# Mutations in a minibinder against a cupin barrel protein

The target is Cupin 2 conserved barrel domain-containing protein, from Actinomycetes.

Target sequence: MARTGGRDVLVQKVVIDAGGSSGWHHHPGMVIVAVQSGSVTVWDSDCSREQYGPGLPNGSVFVEHGDEPGLVTSTAGATLYATFVAPSSDPPVFRIEDNPQPCP

Starting binder sequence: RRRRAFDLDEYIRRALKAAGLKSRAMRRMLRDVIREIIERNARSDDDEPKVLLRIRYPEDDDDEDGGFSVWFEGNPNVADAARDIVRRYFRALR

Predicted complex (target, then binder):
């Protein structure tokens, strides 16, 4: 049984290859992401998109809120750091795959 | 040493806010640990994806016996440096 009220935090280095993506997914809580190098396009479920990376107008840090599907893609590749915050569970859960996809 | 060009301070600030730790001492510890593991990873040529840190804490995180569990993964030297920060912090609390 998952522990009510506790929190799990995961810090992860993420690498997206050129032309790669995260796949559509959502999180049980907030995710804070920094783009160390390269750039990414972050897509929302309404198919809107924004770009992030060092030197880009939106900056290199973005937030994913829980329970909303998102997709991260990179044309040239990117290296990221991500902090995931989630309600504690056994086993810990930080990512939930979305199917069907929100956008075409 | 100067940090890399990405907005590490902004990232840490937001990560601490999202974590929602009530204890000021625990927030400082988490800040120092996250900064250390990321700065060391950013200086390395290691391009592999990896888990750097796992923390579990209870909803009520006030004070010394709060039921924290901390796991470090990845490069042993980075993990050891981060573990030293946590160890010093817990000794200061006791």
């Amino acid at each position: 049984m998952a522990r009510t009220g506790g929190r799990d935090v995961l810090v992860q280095k993420v690498v997206i290859d050129a032309g790669g993506s995260s796949g559509w997914h959502h999180h049980p809580g907030m995710v804070i992401v920094a783009v160390q190098s390269g750039s990414v396009t972050v897509w929302d479920s309404d198919c809107s998109r924004e770009q992030y990376g060092p030197g880009l107008p939106n900056g290199s840090v973005f937030v994913e809120h829980g329970d909303e599907p998102g997709l991260v893609t990179s044309t040239a590749g990117a290296t990221l750091y991500a902090t995931f915050v989630a309600p504690s569970s056994d086993p810990p859960v930080f990512r939930i795959e979305d199917n069907p996809q929100p956008c075409p | 040493r100067r940090r890399r060009a990405f907005d590490l301070d902004e990232y840490i600030r937001r990560a601490l806010k999202a974590a929602g730790l009530k204890s000021r001492a625990m927030r400082r510890m988490l800040r120092d640990v996250i900064r250390e593991i990321i700065e060391r990873n950013a200086r390395s040529d290691d391009d592999e994806p990896k888990v750097l840190l796992r923390i579990r804490y209870p909803e009520d995180d006030d004070d010394e016996d709060g039921g924290f569990s901390v796991w470090f993964e990845g490069n042993p030297n980075v993990a050891d440096a981060a573990r030293d920060i946590v160890r010093r912090y817990f000794r200061a609390l006791r």

All structures and effects on binding described here are computed predictions, with no experimental test behind them.

## 1. Y11I/K50Y/L52V/R56E

Y11I/K50Y/L52V/R56E comes out far behind the starting design in the prediction. The mutant cannot be placed reliably on the target, so only the old contacts offer clues. Binder Y11, in helix 1, lies against target I32, V33, A34, Y81 and A82 and hydrogen-bonds to T83; isoleucine has neither its ring nor its hydroxyl. On the binder's first strand, R56 forms salt bridges with target D8 and D90, which would probably repel a glutamate. Either mutation could contribute to the loss.

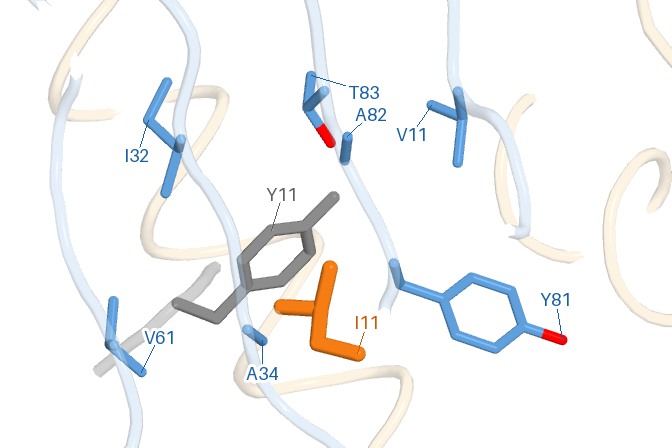
Y11I near target I32, A34, Y81 and T83, with the old side chain in gray, the new one in orange and target residues in blue. The close-ups each come from a single predicted structure, whose polar contacts are dashed; some don't hold up in repeat predictions, and the text doesn't count them.

## 2. D7K/A42F/L52M

D7K/A42F/L52M is expected to reduce affinity sharply relative to the start. Lysine at binder loop position 7 gives up the aspartate's hydrogen bonding to target S60. Binder strand residue 52 leaves target V11, Q12 and Y81 for P92 and F94, losing its backbone bond to V11. Binder F42 gains contact with target Q36 and Y81, apparently too little to compensate.

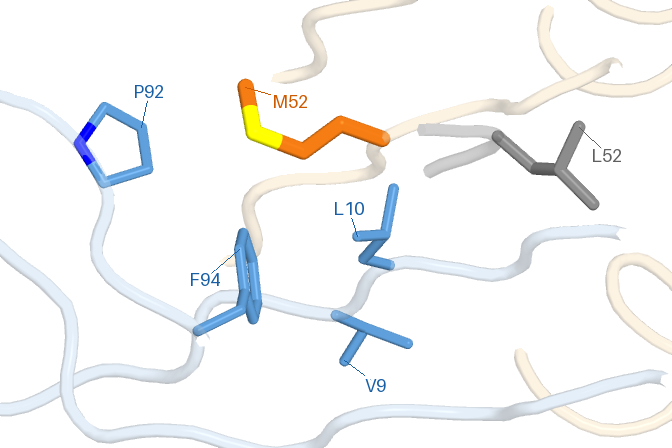
L52M with target V9, L10, P92 and F94, the old binder overlaid on the new pose.

## 3. A18G/P49D/R56L

A18G/P49D/R56L gives a predicted loss against the start. Uncharged leucine cannot replace the salt bridges from binder R56 to target D8 and D90, and finds no lasting partner. Binder G18, with no methyl group, only grazes target M30 and I32, while binder D49 loses the proline's contact with target V15. Each mutation removes something, so the cause may be shared.

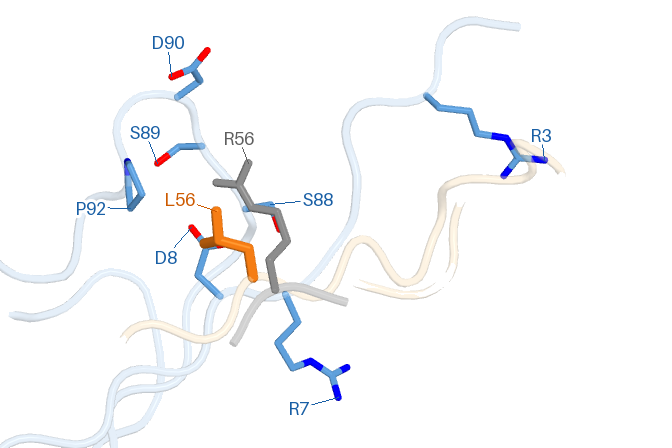
R56L beside target D8, S89 and D90.

## 4. E10W/A18S/A19F/P49D

With E10W/A18S/A19F/P49D, the predicted loss relative to the start is large. In binder helix 1, W10 still meets target V61, and F19 reaches target I32, T83 and V85. However, binder S18 loses target M30, and binder D49 again loses target V15. Binder Y11 also rearranges, trading its packing against target Y81 for other contacts. The added bulk may disturb how the helix sits.

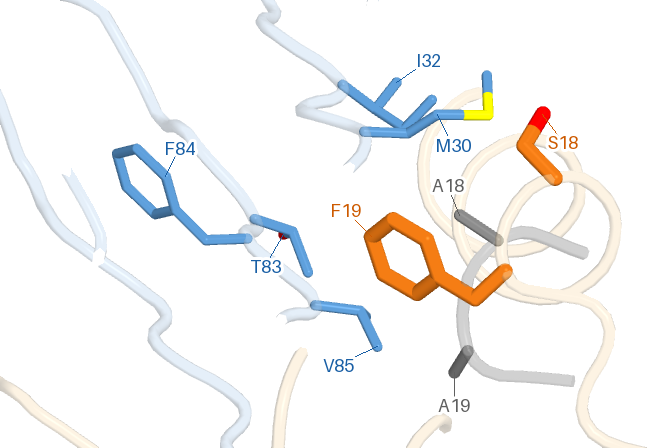
A19F and A18S near target M30, I32, T83 and V85.

## 5. R4T/A18W/A19Y

R4T/A18W/A19Y falls behind the start in the prediction. Binder W18 keeps target M30 and I32 and extends to V63 and H65. Binder Y19 rests against target T83 and V85 and makes a backbone hydrogen bond to R7, while binder T4 remains peripheral. Although binder I34 loses target V11, the contacts mostly grow and do not explain the result.

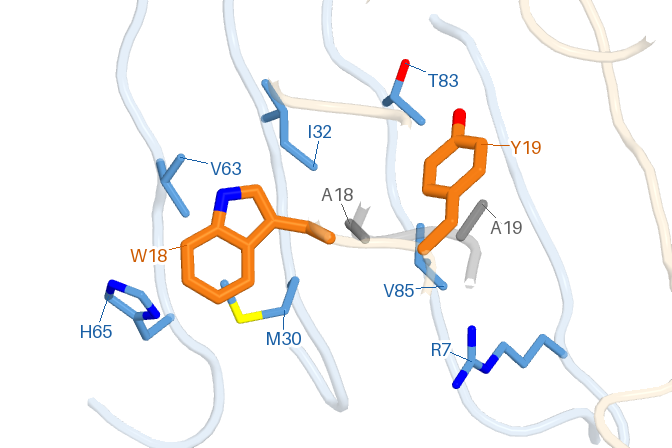
A18W and A19Y among target R7, M30, I32, H65 and V85.

## 6. A5N/R14L/D46T/K50E

A5N/R14L/D46T/K50E is expected to enhance affinity over the start. Binder loop residue N5 reaches target P54, where alanine had no stable contact. In helix 1, binder L14 retains target I32 but lets go of V63; leucine plausibly suits this nonpolar surface better than a charged arginine. Binder T46 and E50 preserve the backbone hydrogen bonds to target K13. No single mutation can be credited, and all four carry forward in the best design so far.

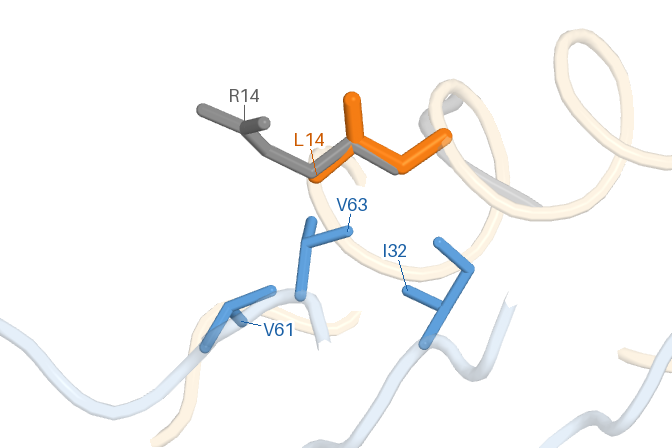
R14L next to target I32, V61 and V63.

## 7. Y11K/A18R/E48R

The prediction puts Y11K/A18R/E48R far behind design 6. The binder docks differently: K11 abandons the tyrosine's site for target V61, and binder R18 moves from target M30 and I32 to H65. Binder R48 has no consistent partner. Placing positive charges on the helix face that covers a hydrophobic patch probably disfavors the earlier arrangement.

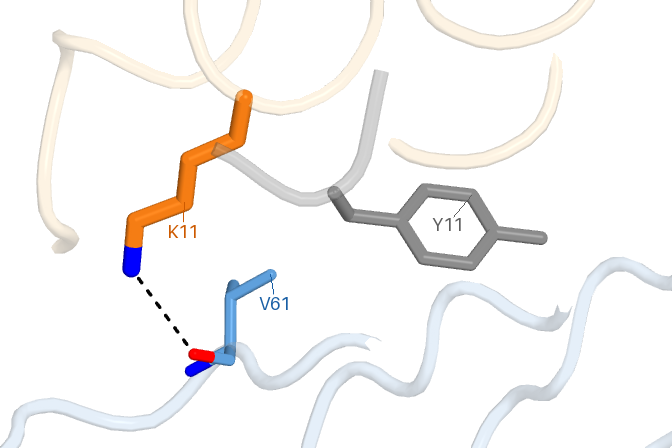
Y11K and target V61, with the old binder superimposed on the new pose.

## 8. F6Y/D47F/E48F

F6Y/D47F/E48F brings a predicted loss against design 6. Binder Y6 keeps the phenylalanine's contacts with target A34, V35 and Q36 and adds P54. In the loop after helix 2, binder F47 leans on target K13, but binder F48 leaves a hydrophobic ring without a target partner. Hydrogen bonds from binder N41 and A42 to the target also disappear, which may offset the added packing.

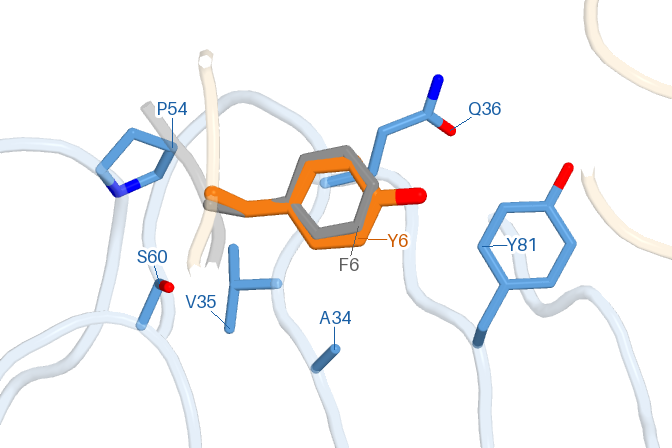
F6Y alongside target A34, V35, Q36 and P54.

## 9. N41Y/L52Q/R54M

N41Y/L52Q/R54M is expected to reduce affinity compared with design 6. Binder Y41 touches target K13 but lacks the asparagine's hydrogen bonds to K13 and Y81. On the strand, binder Q52 trades target V11 and Y81 for L10 and a hydrogen bond to Q12. Binder M54 shifts from target L10 to P92 and F94. A polar side chain may be a poor substitute for binder L52, though this design does not isolate it.

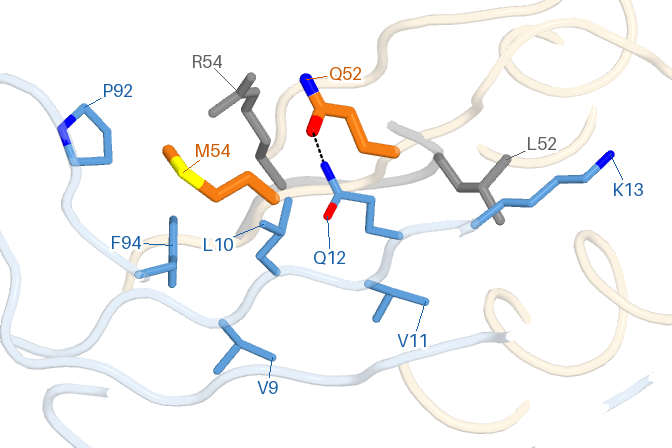
L52Q and R54M with target L10, V11, Q12, P92 and F94.

## 10. D7L/Y11W/G20Y/T46W

For D7L/Y11W/G20Y/T46W, the result is a large predicted loss against design 6. No dependable bound structure emerges, so the new contacts are unknown. Previously, binder D7 and T46 made backbone hydrogen bonds to target S60 and K13, and binder G20 had no regular partner. Removing the binder's Y11 hydroxyl beside target T83 while adding several bulky groups may spoil the fit.

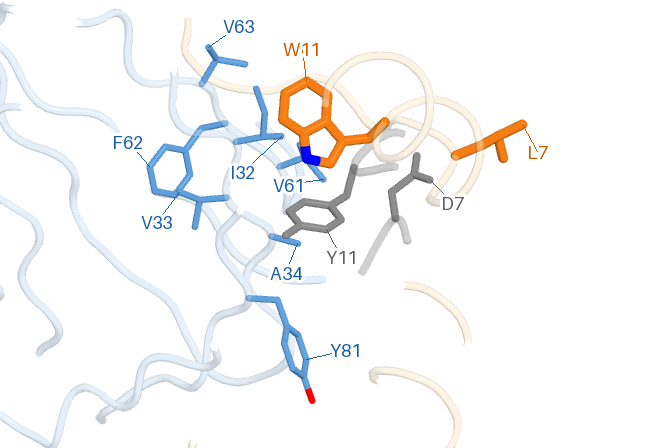
Y11W and D7L laid onto the earlier design's pose, near target I32, A34, V61 and Y81.

## 11. Y11W/V51A/E59S

Y11W/V51A/E59S trails design 6 by a wide margin in the prediction. Binder W11 occupies the tyrosine's hydrophobic site, but hydrogen-bonds to the backbone of target I32 instead of to T83. Binder A51 loses the valine's contact with target L10, and binder S59 stays beside target G5. Together with the isoleucine and lysine designs, this suggests that the site favors tyrosine's particular shape and hydroxyl, although other mutations accompany every replacement.

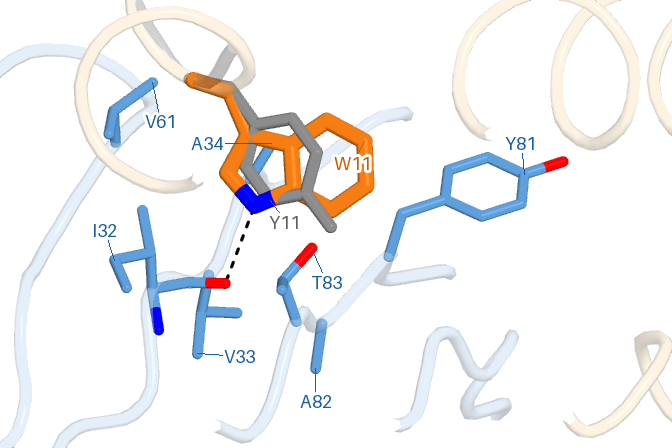
Y11W surrounded by target I32, V33, A34, V61, Y81 and T83.

## 12. A15G/I38M/E59A

A15G/I38M/E59A is expected to reduce affinity greatly relative to design 6. Binder G15 loses the alanine's contact with target T83, and binder A59 no longer reaches target G5. In helix 2, binder M38 maintains contact with target Y81. Glycine tends to destabilize helices, so it may also loosen helix 1 one turn from binder Y11.

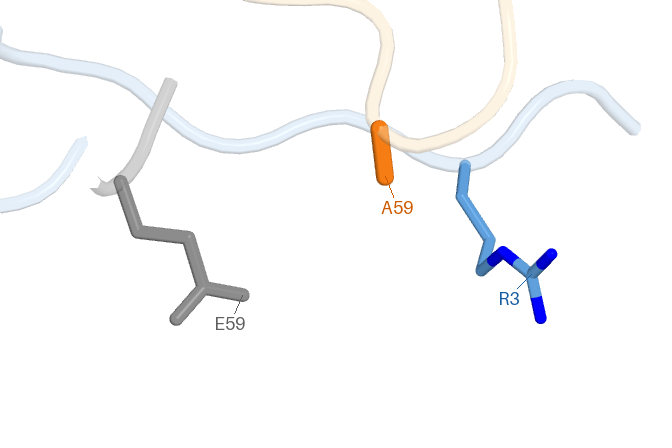
E59A and target R3, with the old binder placed over the new pose.

## 13. E10L/L53A/R54F

E10L/L53A/R54F comes out ahead of design 6 in the prediction. At binder position 10, leucine replaces a charged side chain against nonpolar target V61. Binder A53 keeps both packing and backbone pairing with target V11, while binder F54 leaves target L10 to lie against D8, P92 and F94. Binder I37 and I55 gain packing with target V11 and V9, respectively. The hydrogen bonds from binder N41 vanish, suggesting that they are dispensable.

An aromatic ring suits proline and phenylalanine neighbors. Yet methionine reaches the same patch in design 9, so that contact alone does not ensure a predicted gain. All three mutations carry forward in the new best design so far.

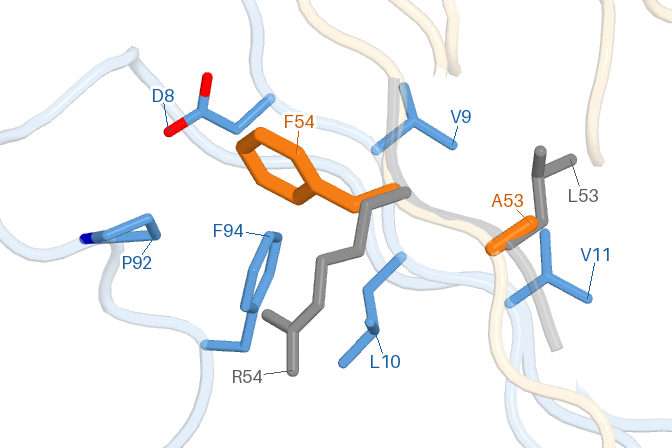
R54F and L53A beside target D8, L10, V11, P92 and F94.

## 14. D7E/I37E/Y57E/E59N

D7E/I37E/Y57E/E59N yields a predicted loss against design 13. Binder E37 loses the isoleucine's contact with target V11. Binder E57 retains backbone pairing with target R7 but lacks the ring that covered R7 and V9. Binder E7 still hydrogen-bonds to target S60, though neighboring binder F6 comes away from target A34, V35 and Q36. The lost hydrophobic packing probably outweighs the wider reach of binder N59 along target T4, G5 and G6.

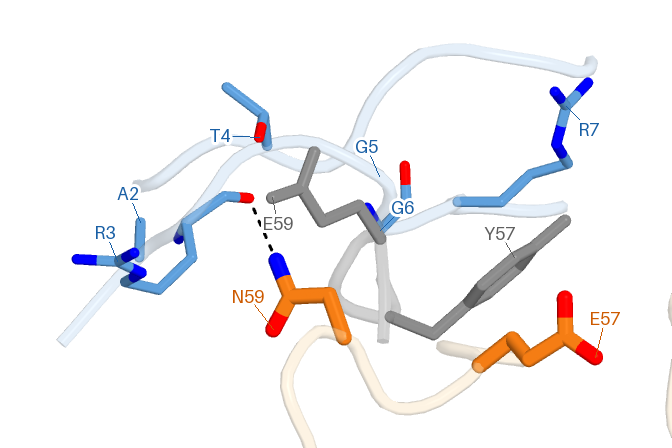
E59N and Y57E near target T4, G5, G6 and R7, with the old binder overlaid on the new pose.

## 15. N41Q/L52N/A53Y

The prediction places N41Q/L52N/A53Y behind design 13. Binder Q41 and Y53 preserve the contacts with target Y81 and V11, respectively. Binder N52 turns from target V11 toward L10 and hydrogen-bonds to Q12, much as glutamine does in design 9. Binder I37 also loses target V11. The repeated pattern suggests that a polar bond here does not repay the lost hydrophobic cover.

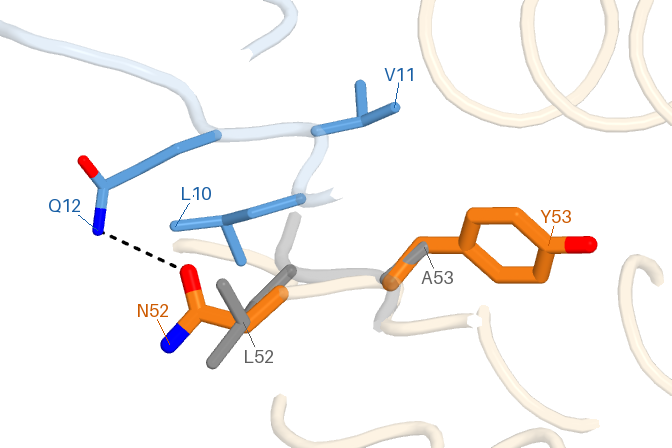
L52N and A53Y opposite target L10, V11 and Q12.

## 16. I38L/P49A/E59D

I38L/P49A/E59D leaves predicted affinity about level with design 13. Binder L38 still meets target Y81, binder A49 reaches target V15, and binder D59 adds contact with target G6 and a salt bridge to R7. Losses elsewhere, including binder F6 with target V35 and binder D7 with target S60, may cancel these additions. The mutations are not carried forward.

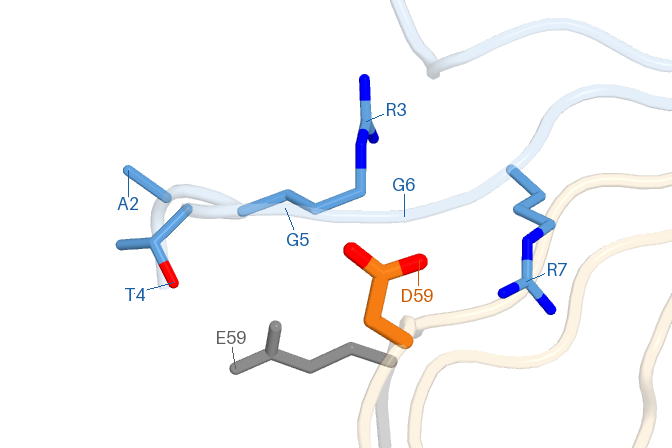
E59D near target G5, G6 and R7.

## The final design and what the target favors

Design 13 is the best overall, with a predicted gain over the start from A5N/E10L/R14L/D46T/K50E/L53A/R54F.

Final binder sequence: RRRRNFDLDLYIRLALKAAGLKSRAMRRMLRDVIREIIERNARSDTDEPEVLAFIRYPEDDDDEDGGFSVWFEGNPNVADAARDIVRRYFRALR

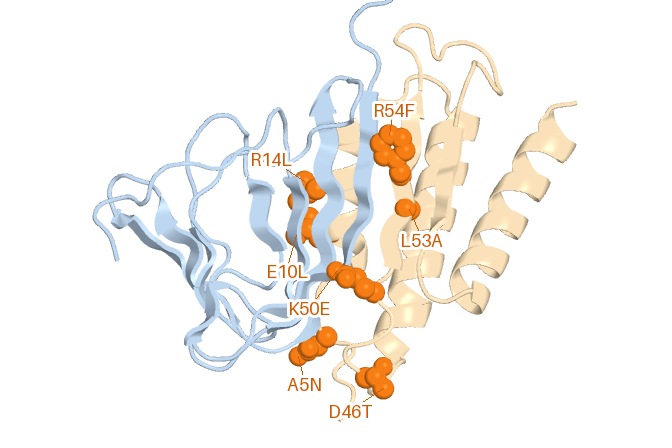
The whole final complex, with the target in pale blue, the binder in pale orange and side chains that differ from the start as orange spheres.

The predictions favor a largely nonpolar face on binder helix 1, centered on Y11, which covers the hydrophobic site around target I32, A34 and Y81 and hydrogen-bonds to T83. Around it, the favored binder has leucines at 10 and 14 and small alanines at 15 and 18. Binder F6 covers target A34 through Q36, and aliphatic side chains at binder 34, 37 and 38 meet target V11 and Y81.

They also favor a binder strand whose backbone at 53, 55 and 57 pairs with target V11, V9 and R7. Its preferred side chains are leucine at 52, aromatic rings at 54 and 57, and arginine at 56 facing target D8 and D90. Alanine is enough at binder 53.

On the binder, the predictions argue against replacing Y11 or L52, removing the positive charge at 56, putting glycine at 15 or 18, crowding 18 and 19 with large residues, or placing acids at 37 and 57. Because every design combines mutations, these preferences for individual positions remain inferences.